# Shaping a minibinder against dTDP-4-dehydrorhamnose reductase

The target was dTDP-4-dehydrorhamnose reductase from Actinomycetota: MRRSEAKPSRAAVEAPALRVLVAGAGGMLGQDLVAASARRGHEVLGLARAELDITDARAVEDLITDARPDAIVNCAAWTDVDGAEANEREAMRVNDTAAALLATAAAAHDASVLFVSSDYVFDGEKGAPYVESDLTGAISAYGRTKQAGETSVAIANPRHFIVRSSWLFGVGGGNFVETMLRVGGEQSEVIVVSDQVGTPTYTPHLAAGLAELIEGEDYGIHHMPASGSCSWFEYAQEIFDQEALECRVMAGTTEMLARPAPRPRYSVLGSERPDRIELPHWRRGLAEYLGERAGVGRGTADRGTPGRGAEEVPR

The starting design was a 63-residue minibinder: LRIDFDDDDPDDVVDFETDEYRVRRVRENGFNVLYALPLDSDDPDDELVLVFPAPGGNGSDDQ

Computed backbone of the complex, before any changes:
Amino acid sequence: MRRSEAKPSRAAVEAPALRVLVAGAGGMLGQDLVAASARRGHEVLGLARAELDITDARAVEDLITDARPDAIVNCAAWTDVDGAEANEREAMRVNDTAAALLATAAAAHDASVLFVSSDYVFDGEKGAPYVESDLTGAISAYGRTKQAGETSVAIANPRHFIVRSSWLFGVGGGNFVETMLRVGGEQSEVIVVSDQVGTPTYTPHLAAGLAELIEGEDYGIHHMPASGSCSWFEYAQEIFDQEALECRVMAGTTEMLARPAPRPRYSVLGSERPDRIELPHWRRGLAEYLGERAGVGRGTADRGTPGRGAEEVPR
Amino acid sequence: LRIDFDDDDPDDVVDFETDEYRVRRVRENGFNVLYALPLDSDDPDDELVLVFPAPGGNGSDDQ
């Protein structure tokens, strides 16, 4: 039985406004989270790295003491999966040590903390969707740093949300969709790996779920991917199909590239939580992304602007 | 097909050769795009284009 602060019989009662601090607000997910939280009526302070370096313990403590947030959402991360193999110590400073600094400071000020984690905390050997109670077993440096961050955040703050998602894409950052659109417009064929399965997750959909989650007290580990699953090969094909590009996708394998960071072969996330927040299907997310990017083009002031608050894009 | 390349290279575009291919690696949007032309070919239609996901670390690299 799921327990939530937002009961149906209380739908007409005003939701309490929160003071929400978003670290990493300059990036893809962070921008969407600022917008989603503002749409829910919260007071949002979005901070890019220039405004808050989360690895600076003094800056973190001073900011949280001054801002007095009710919830801190940590969207800041080292996200270069392959680069982490050669830079695991630096990736650990961001994904573990700095996450712990935020969680500790939040606890000292009675604030909840949300840590964005990854499907790459799993080894990919289960052969079925991973649920929250499954043991982790990261096989890459990046995955190890996120796994370490999960543990440190949970130790530091009892009011924590550890939210695992997968294959994030959206406006405001690098993503697979943009690479495929460029390559598919220039080439007649492209080889894409077909032996890695997960779920592409559109960041406005995830951001809406995160903004909802922090309003309650359903602490702990949450899996919050988009619905459905695919290989990267299937994802590329769907991108070309939705955009009517004639580039042929050819099936490749993980073994064709000699030196990538190891990737789990099957990292689809499911959820066993009765209080789970389900996101739309990844194909819906792709369709919405393709509509959003067309409307955002170069210079669209109301979309893709960091730190500006609610997105008002008609769908 | 196997392609070794140096993931530590800070440049977004790196040219190199293997035993069988002349390769250009383009790092973009968090992914590696490889353009591999067989050493024994001058025909651009023989070029293989491969995309290897660095499935995005979740969160924001800018901060």

The site had several parts. The binder's fourth strand paired with the target strand at I191, and its N-terminus ran alongside target residues M256 to A258. The turn between its second and third strands faced the target's G174 to R182, while its C-terminal loop reached into a pocket lined by the target's G27, T79, S118 and Y142.

All structures here, and every gain, loss or tie, were computed rather than measured. Each variant was made from, and compared with, the best design up to that point, called the working design.

## The C-terminal loop and the pocket entrance

The first variant, E28G+P55T, was expected to make little difference, so it was set aside. Binder E28 had rested against target T179 and formed a salt bridge with R182, whereas glycine only grazed T179. Threonine at binder position 55 gave up proline's contacts with target Y120 and W232. The contacts did not explain why these losses cost so little.

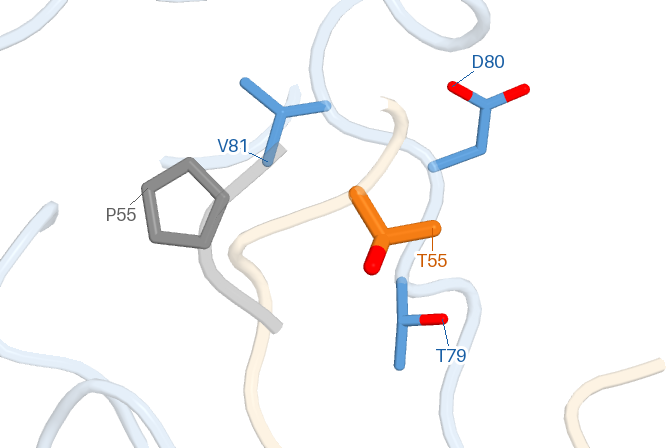
P55T near target T79, D80 and V81, with the old binder overlaid on the new pose, the old side chain gray, the new one orange and target residues blue. In every panel, a dashed line is a polar contact in that particular model; only those that persist from model to model count as bonds in the text.

G56D+S60D was expected to help, and it became the working design. Binder D60 traded serine's contacts around target G24 and G27 for contact with T79 and a hydrogen bond to Y142. Binder D56 landed near target D80, normally an unfavorable meeting of negative charges. The binder also repositioned, and its D4 gained a salt bridge with target R259. The new polar contacts may have outweighed the repulsion, though neither substitution could be credited alone.

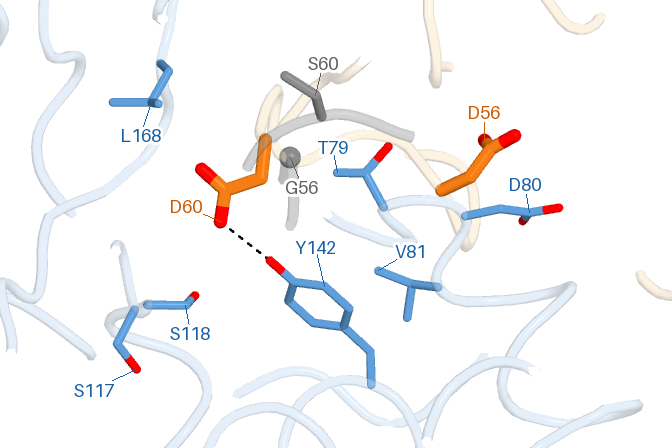
S60D and G56D among target T79, D80, S118 and Y142, with the old binder overlaid on the new pose.

## The N-terminus and the strands

I3L+R27K was expected to be neutral and was not kept. Binder position 3 hydrogen-bonded to target M256 and A258 through its backbone, which leucine could do as well as isoleucine. Lysine at binder position 27 lost arginine's salt bridge to target D82. As the binder moved, its D7 picked up contacts with target L257 and P260, perhaps compensating.

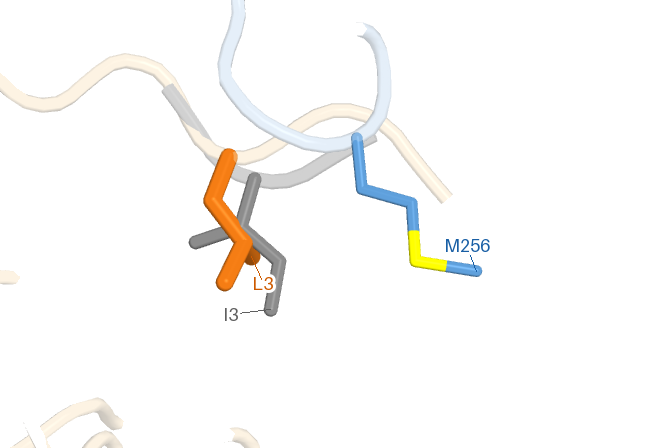
I3L beside target M256.

Next came L34K+L50M+D60S, which was expected to hurt badly and was discarded. Binder position 34 still only skimmed target L257, and M50 lay against target I191 as leucine had. The clearest local change was at binder position 60, where serine lost the contacts with target T79 and Y142. The binder also shifted, and its N-terminus lost contacts with target L257, A258 and R259. Any of the three substitutions could have contributed.

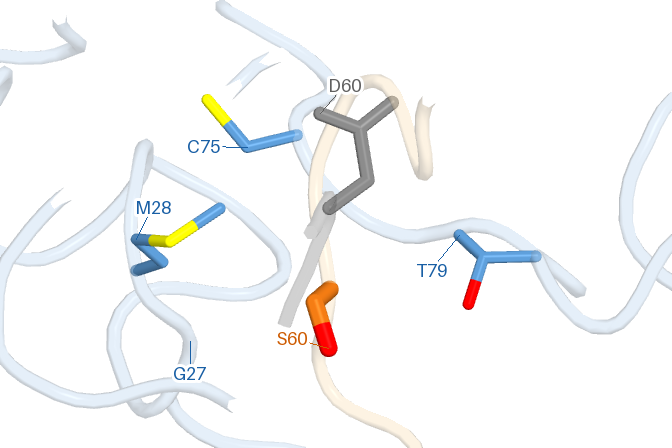
D60S near target G27, M28, C75 and T79, with the old binder overlaid on the new pose.

F5L+P55K was expected to help and was carried forward. Binder L5 kept phenylalanine's hydrophobic contact with target L257 and added a backbone hydrogen bond to A258. Binder K55 settled against target T79, giving up proline's backbone bonds to V81 and D82. In the adjusted pose, binder L1, L48 and V51 gained contacts with target M256, I191 and F176, respectively. A smaller side chain at 5, a more flexible backbone at 55, or both may have let the binder seat better.

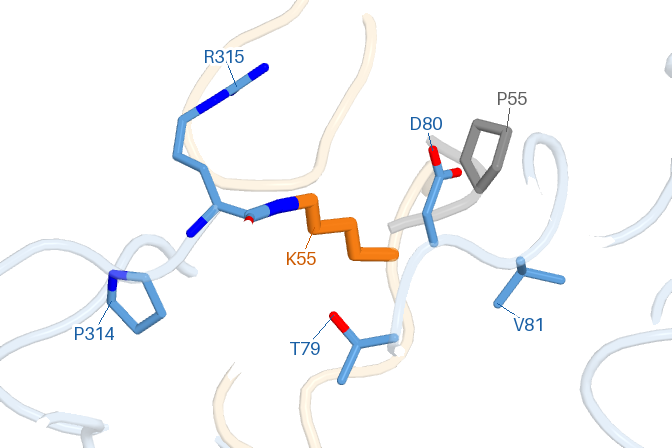
P55K near target T79, D80 and V81, with the old binder overlaid on the new pose.

## Around the turn facing target N175

D12Q+N29G+D61A was expected to hurt, so the working design stood. Binder position 12 had no consistent contact with the target in either form. Binder N29, however, had hydrogen-bonded to target N175 and T179, and binder D61 to target A77 and T79. Glycine and alanine kept only faint contacts, and binder N58 also lost its bonds to the target backbone at S117 and S165. Removing polar side chains probably loosened the turn, the pocket loop or both.

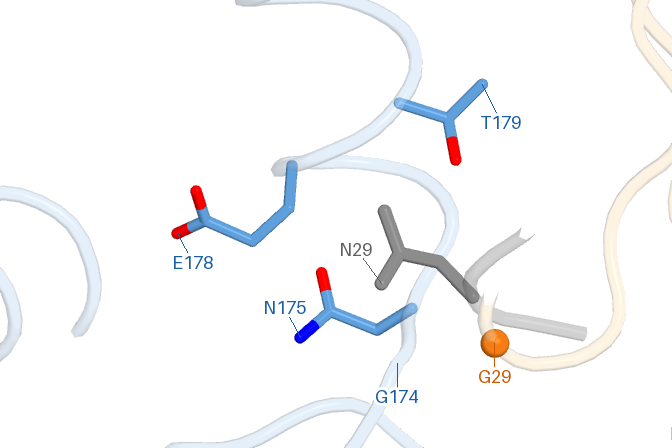
N29G beside target G174, N175, E178 and T179.

The variant D7N+F31P+D56S was also expected to hurt and was dropped. Binder N7 removed a like-charge pairing with target D82, but proline at 31 lost phenylalanine's aromatic contacts with target F176 and W232. Proline also lacks the backbone NH that strands use for pairing. Binder D56, which by now hydrogen-bonded to target T79, S118 and Y142, lost those bonds as serine. Either loss could have outweighed the relief from repulsion.

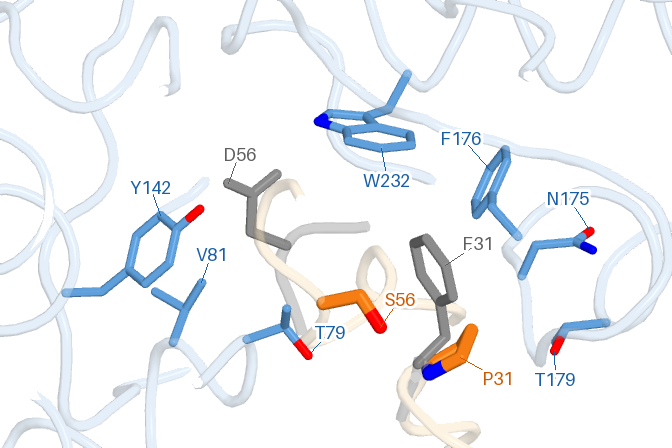
D56S and F31P with target T79, V81, Y142, N175, F176 and W232.

D4E+F16Y+N32H was expected to help and became the new working design. The substituted residues offered little explanation: binder E4 touched target A258 less than aspartate had, Y16 made no lasting contact, and H32 only brushed target D82 and R259. Elsewhere, binder L5, F52 and D56 gained contacts with target R259, M256 and Y120, respectively, while binder V51 lost some packing. The benefit may have been indirect.

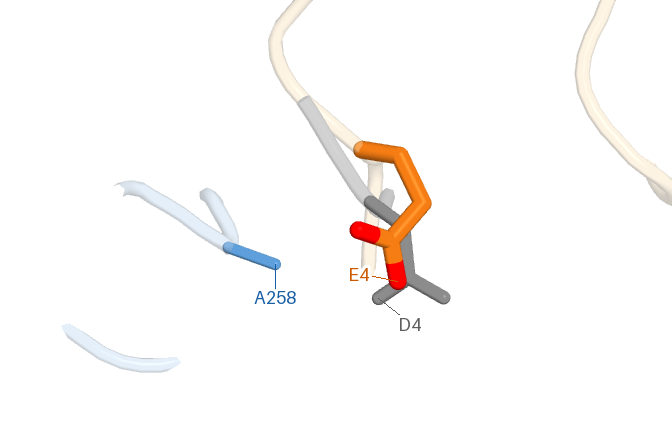
D4E beside target A258.

## The fourth strand and its neighbors

With E20K+L48K, no real change was expected, and neither lysine was kept. Binder position 20 stayed out of regular contact, while K48 lay against target I191 as leucine had. Lysine's long hydrocarbon stem can plausibly stand in for leucine where its charged tip has access to water.

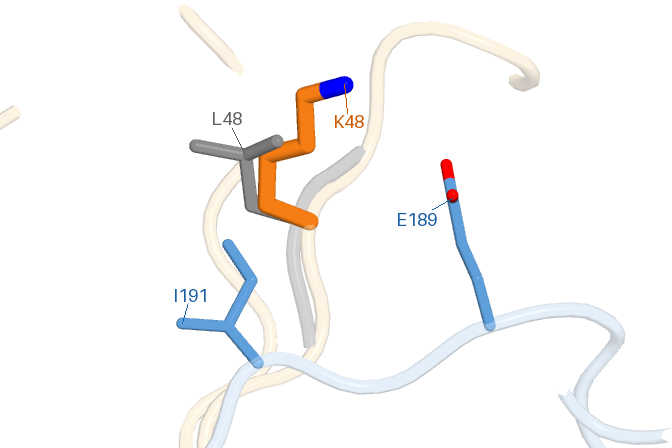
L48K beside target E189 and I191.

L34M+L50N+D62W was expected to hurt severely and went no further. Binder W62 replaced a hydrogen bond to the backbone of target R49 with broad packing against target L29, C75, V116, L168 and nearby residues. But the binder moved, its I3 lost the backbone bonds to target M256 and A258, and its M34 hardly reached target L257. Binder N50 also put a polar amide against the target's hydrophobic I191. One well-packed side chain did not make a better interface overall.

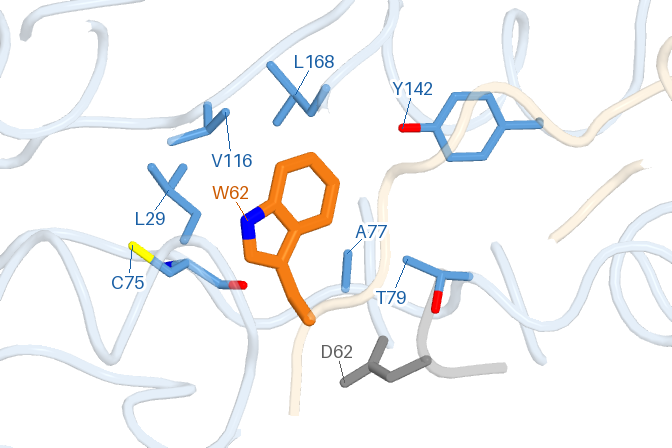
D62W among target L29, C75, A77, V116 and L168, with the old binder overlaid on the new pose.

E28D+F31L+P53E was expected to do considerable harm, leaving the working design in place. Binder D28 retained the salt bridge to target R182, and E53 added bridges to target R259 and R263. Against that, binder L31 no longer reached target W232, and binder L5 lost its backbone bond to target A258. The lost aromatic contact, or the cost of taking a charge out of water beside W232, may have exceeded the value of the new bridges.

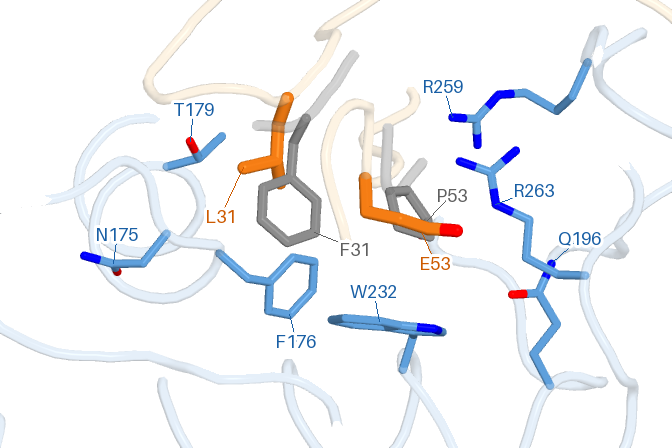
P53E and F31L with target N175, F176, W232, R259 and R263.

## The tail and the binder's loops

P44E+Q63N was expected neither to help nor to hurt, and was not adopted. Binder position 44 had no stable target partner before or after. Binder N63 drew closer to target R49 and hydrogen-bonded to the backbone of target L52, but contacts at a chain's end, which is often mobile, may count for little.

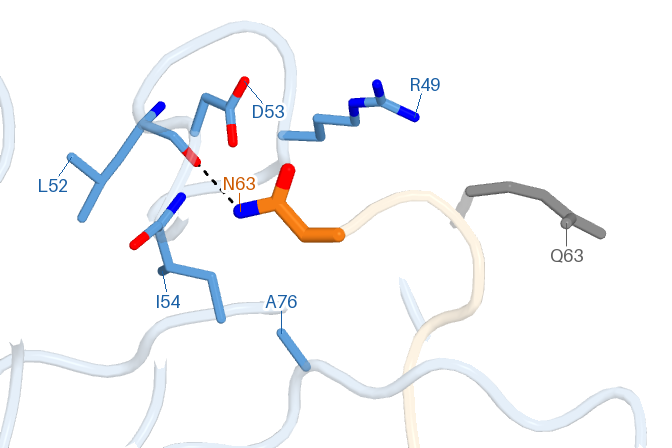
Q63N near target R49, L52 and D53, with the old binder overlaid on the new pose.

E4D+K55P, restoring two starting residues, was expected to hurt greatly, so E4 and K55 stayed. Binder position 4 remained marginal to the interface, while proline at 55 weakened the contact with target T79. Binder I3 and L5 also lost contacts along target L257 to R259. The result fitted the idea that this loop worked better without proline's rigidity, although a role for position 4 could not be excluded.

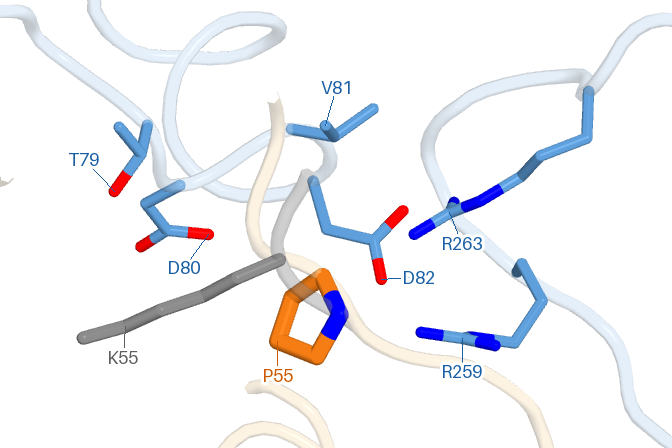
K55P near target T79, V81, D82, R259 and R263.

## The patch around target L257

For L50F+F52V+Q63N, the expected effect was neutral, and the working design was unchanged. Binder V52 lost phenylalanine's contacts with target V193 and M256, while the larger F50 reached beyond target I191 to M256 and L257. Binder N63 hydrogen-bonded to target R49. The ring added at 50 may have made up for the one removed at 52.

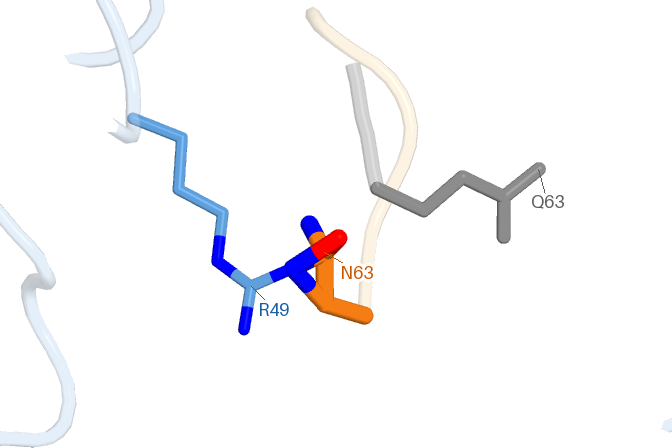
Q63N beside target R49.

N29Q+F52L was expected to hurt substantially and was rejected. Glutamine is just one methylene longer than asparagine, yet binder Q29 lost the hydrogen bonds to target N175 and T179. Binder L52, like valine before it, let go of target V193 and M256, this time without a ring at 50 to compensate. Both substitutions looked conservative, and either could have spoiled a close fit.

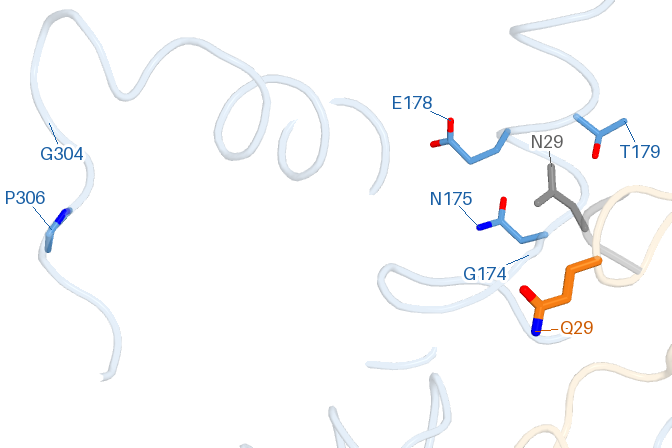
N29Q beside target G174, N175, E178 and T179.

## The whole interface

The best design came from the D4E+F16Y+N32H variant, which also carried G56D+S60D and F5L+P55K. Together, these substitutions were expected to help greatly relative to the start, and the interface was predicted with confidence.

Its sequence was: LRIELDDDDPDDVVDYETDEYRVRRVRENGFHVLYALPLDSDDPDDELVLVFPAKDGNGDDDQ

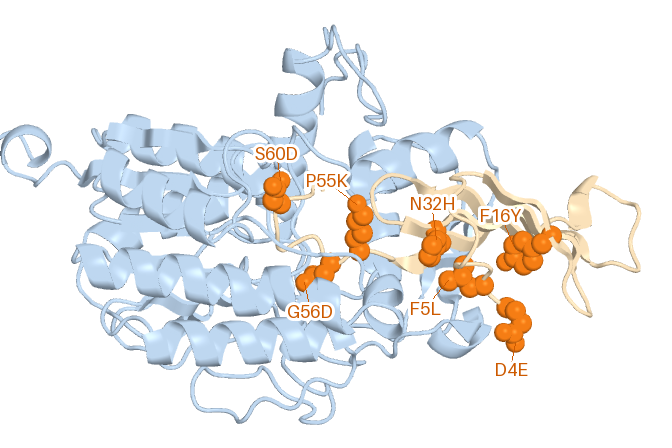
The final complex, with the target pale blue, the binder pale orange and side chains that differ from the start as orange spheres.

The predictions favored a binder held by backbone hydrogen bonds in two stretches: its V49 and V51 against target I191, and its I3 and L5 along target M256 to A258. Every large setback included lost contacts in that second stretch, even when the substitutions were far away in sequence. Hydrophobic residues at binder positions 3, 5, 34, 50 and 52 suited these surfaces, perhaps with an aromatic ring needed at 50 or 52, while 48 tolerated lysine.

At the turn, the predictions favored the short amide of binder N29 against target N175 and T179, and the ring of binder F31 against target F176 and W232. In the pocket, they favored a polar binder loop, with K55 on target T79, D56 bonded to target S118 and Y142, and N58 and D60 bonded to the target backbone.

Because substitutions always came in groups, these preferences remained inferences. The changes to avoid appeared to be proline at binder position 31 or 55, resizing N29, trimming D56 or D60 to serine, and adding bulk or salt bridges at the expense of the backbone pairing.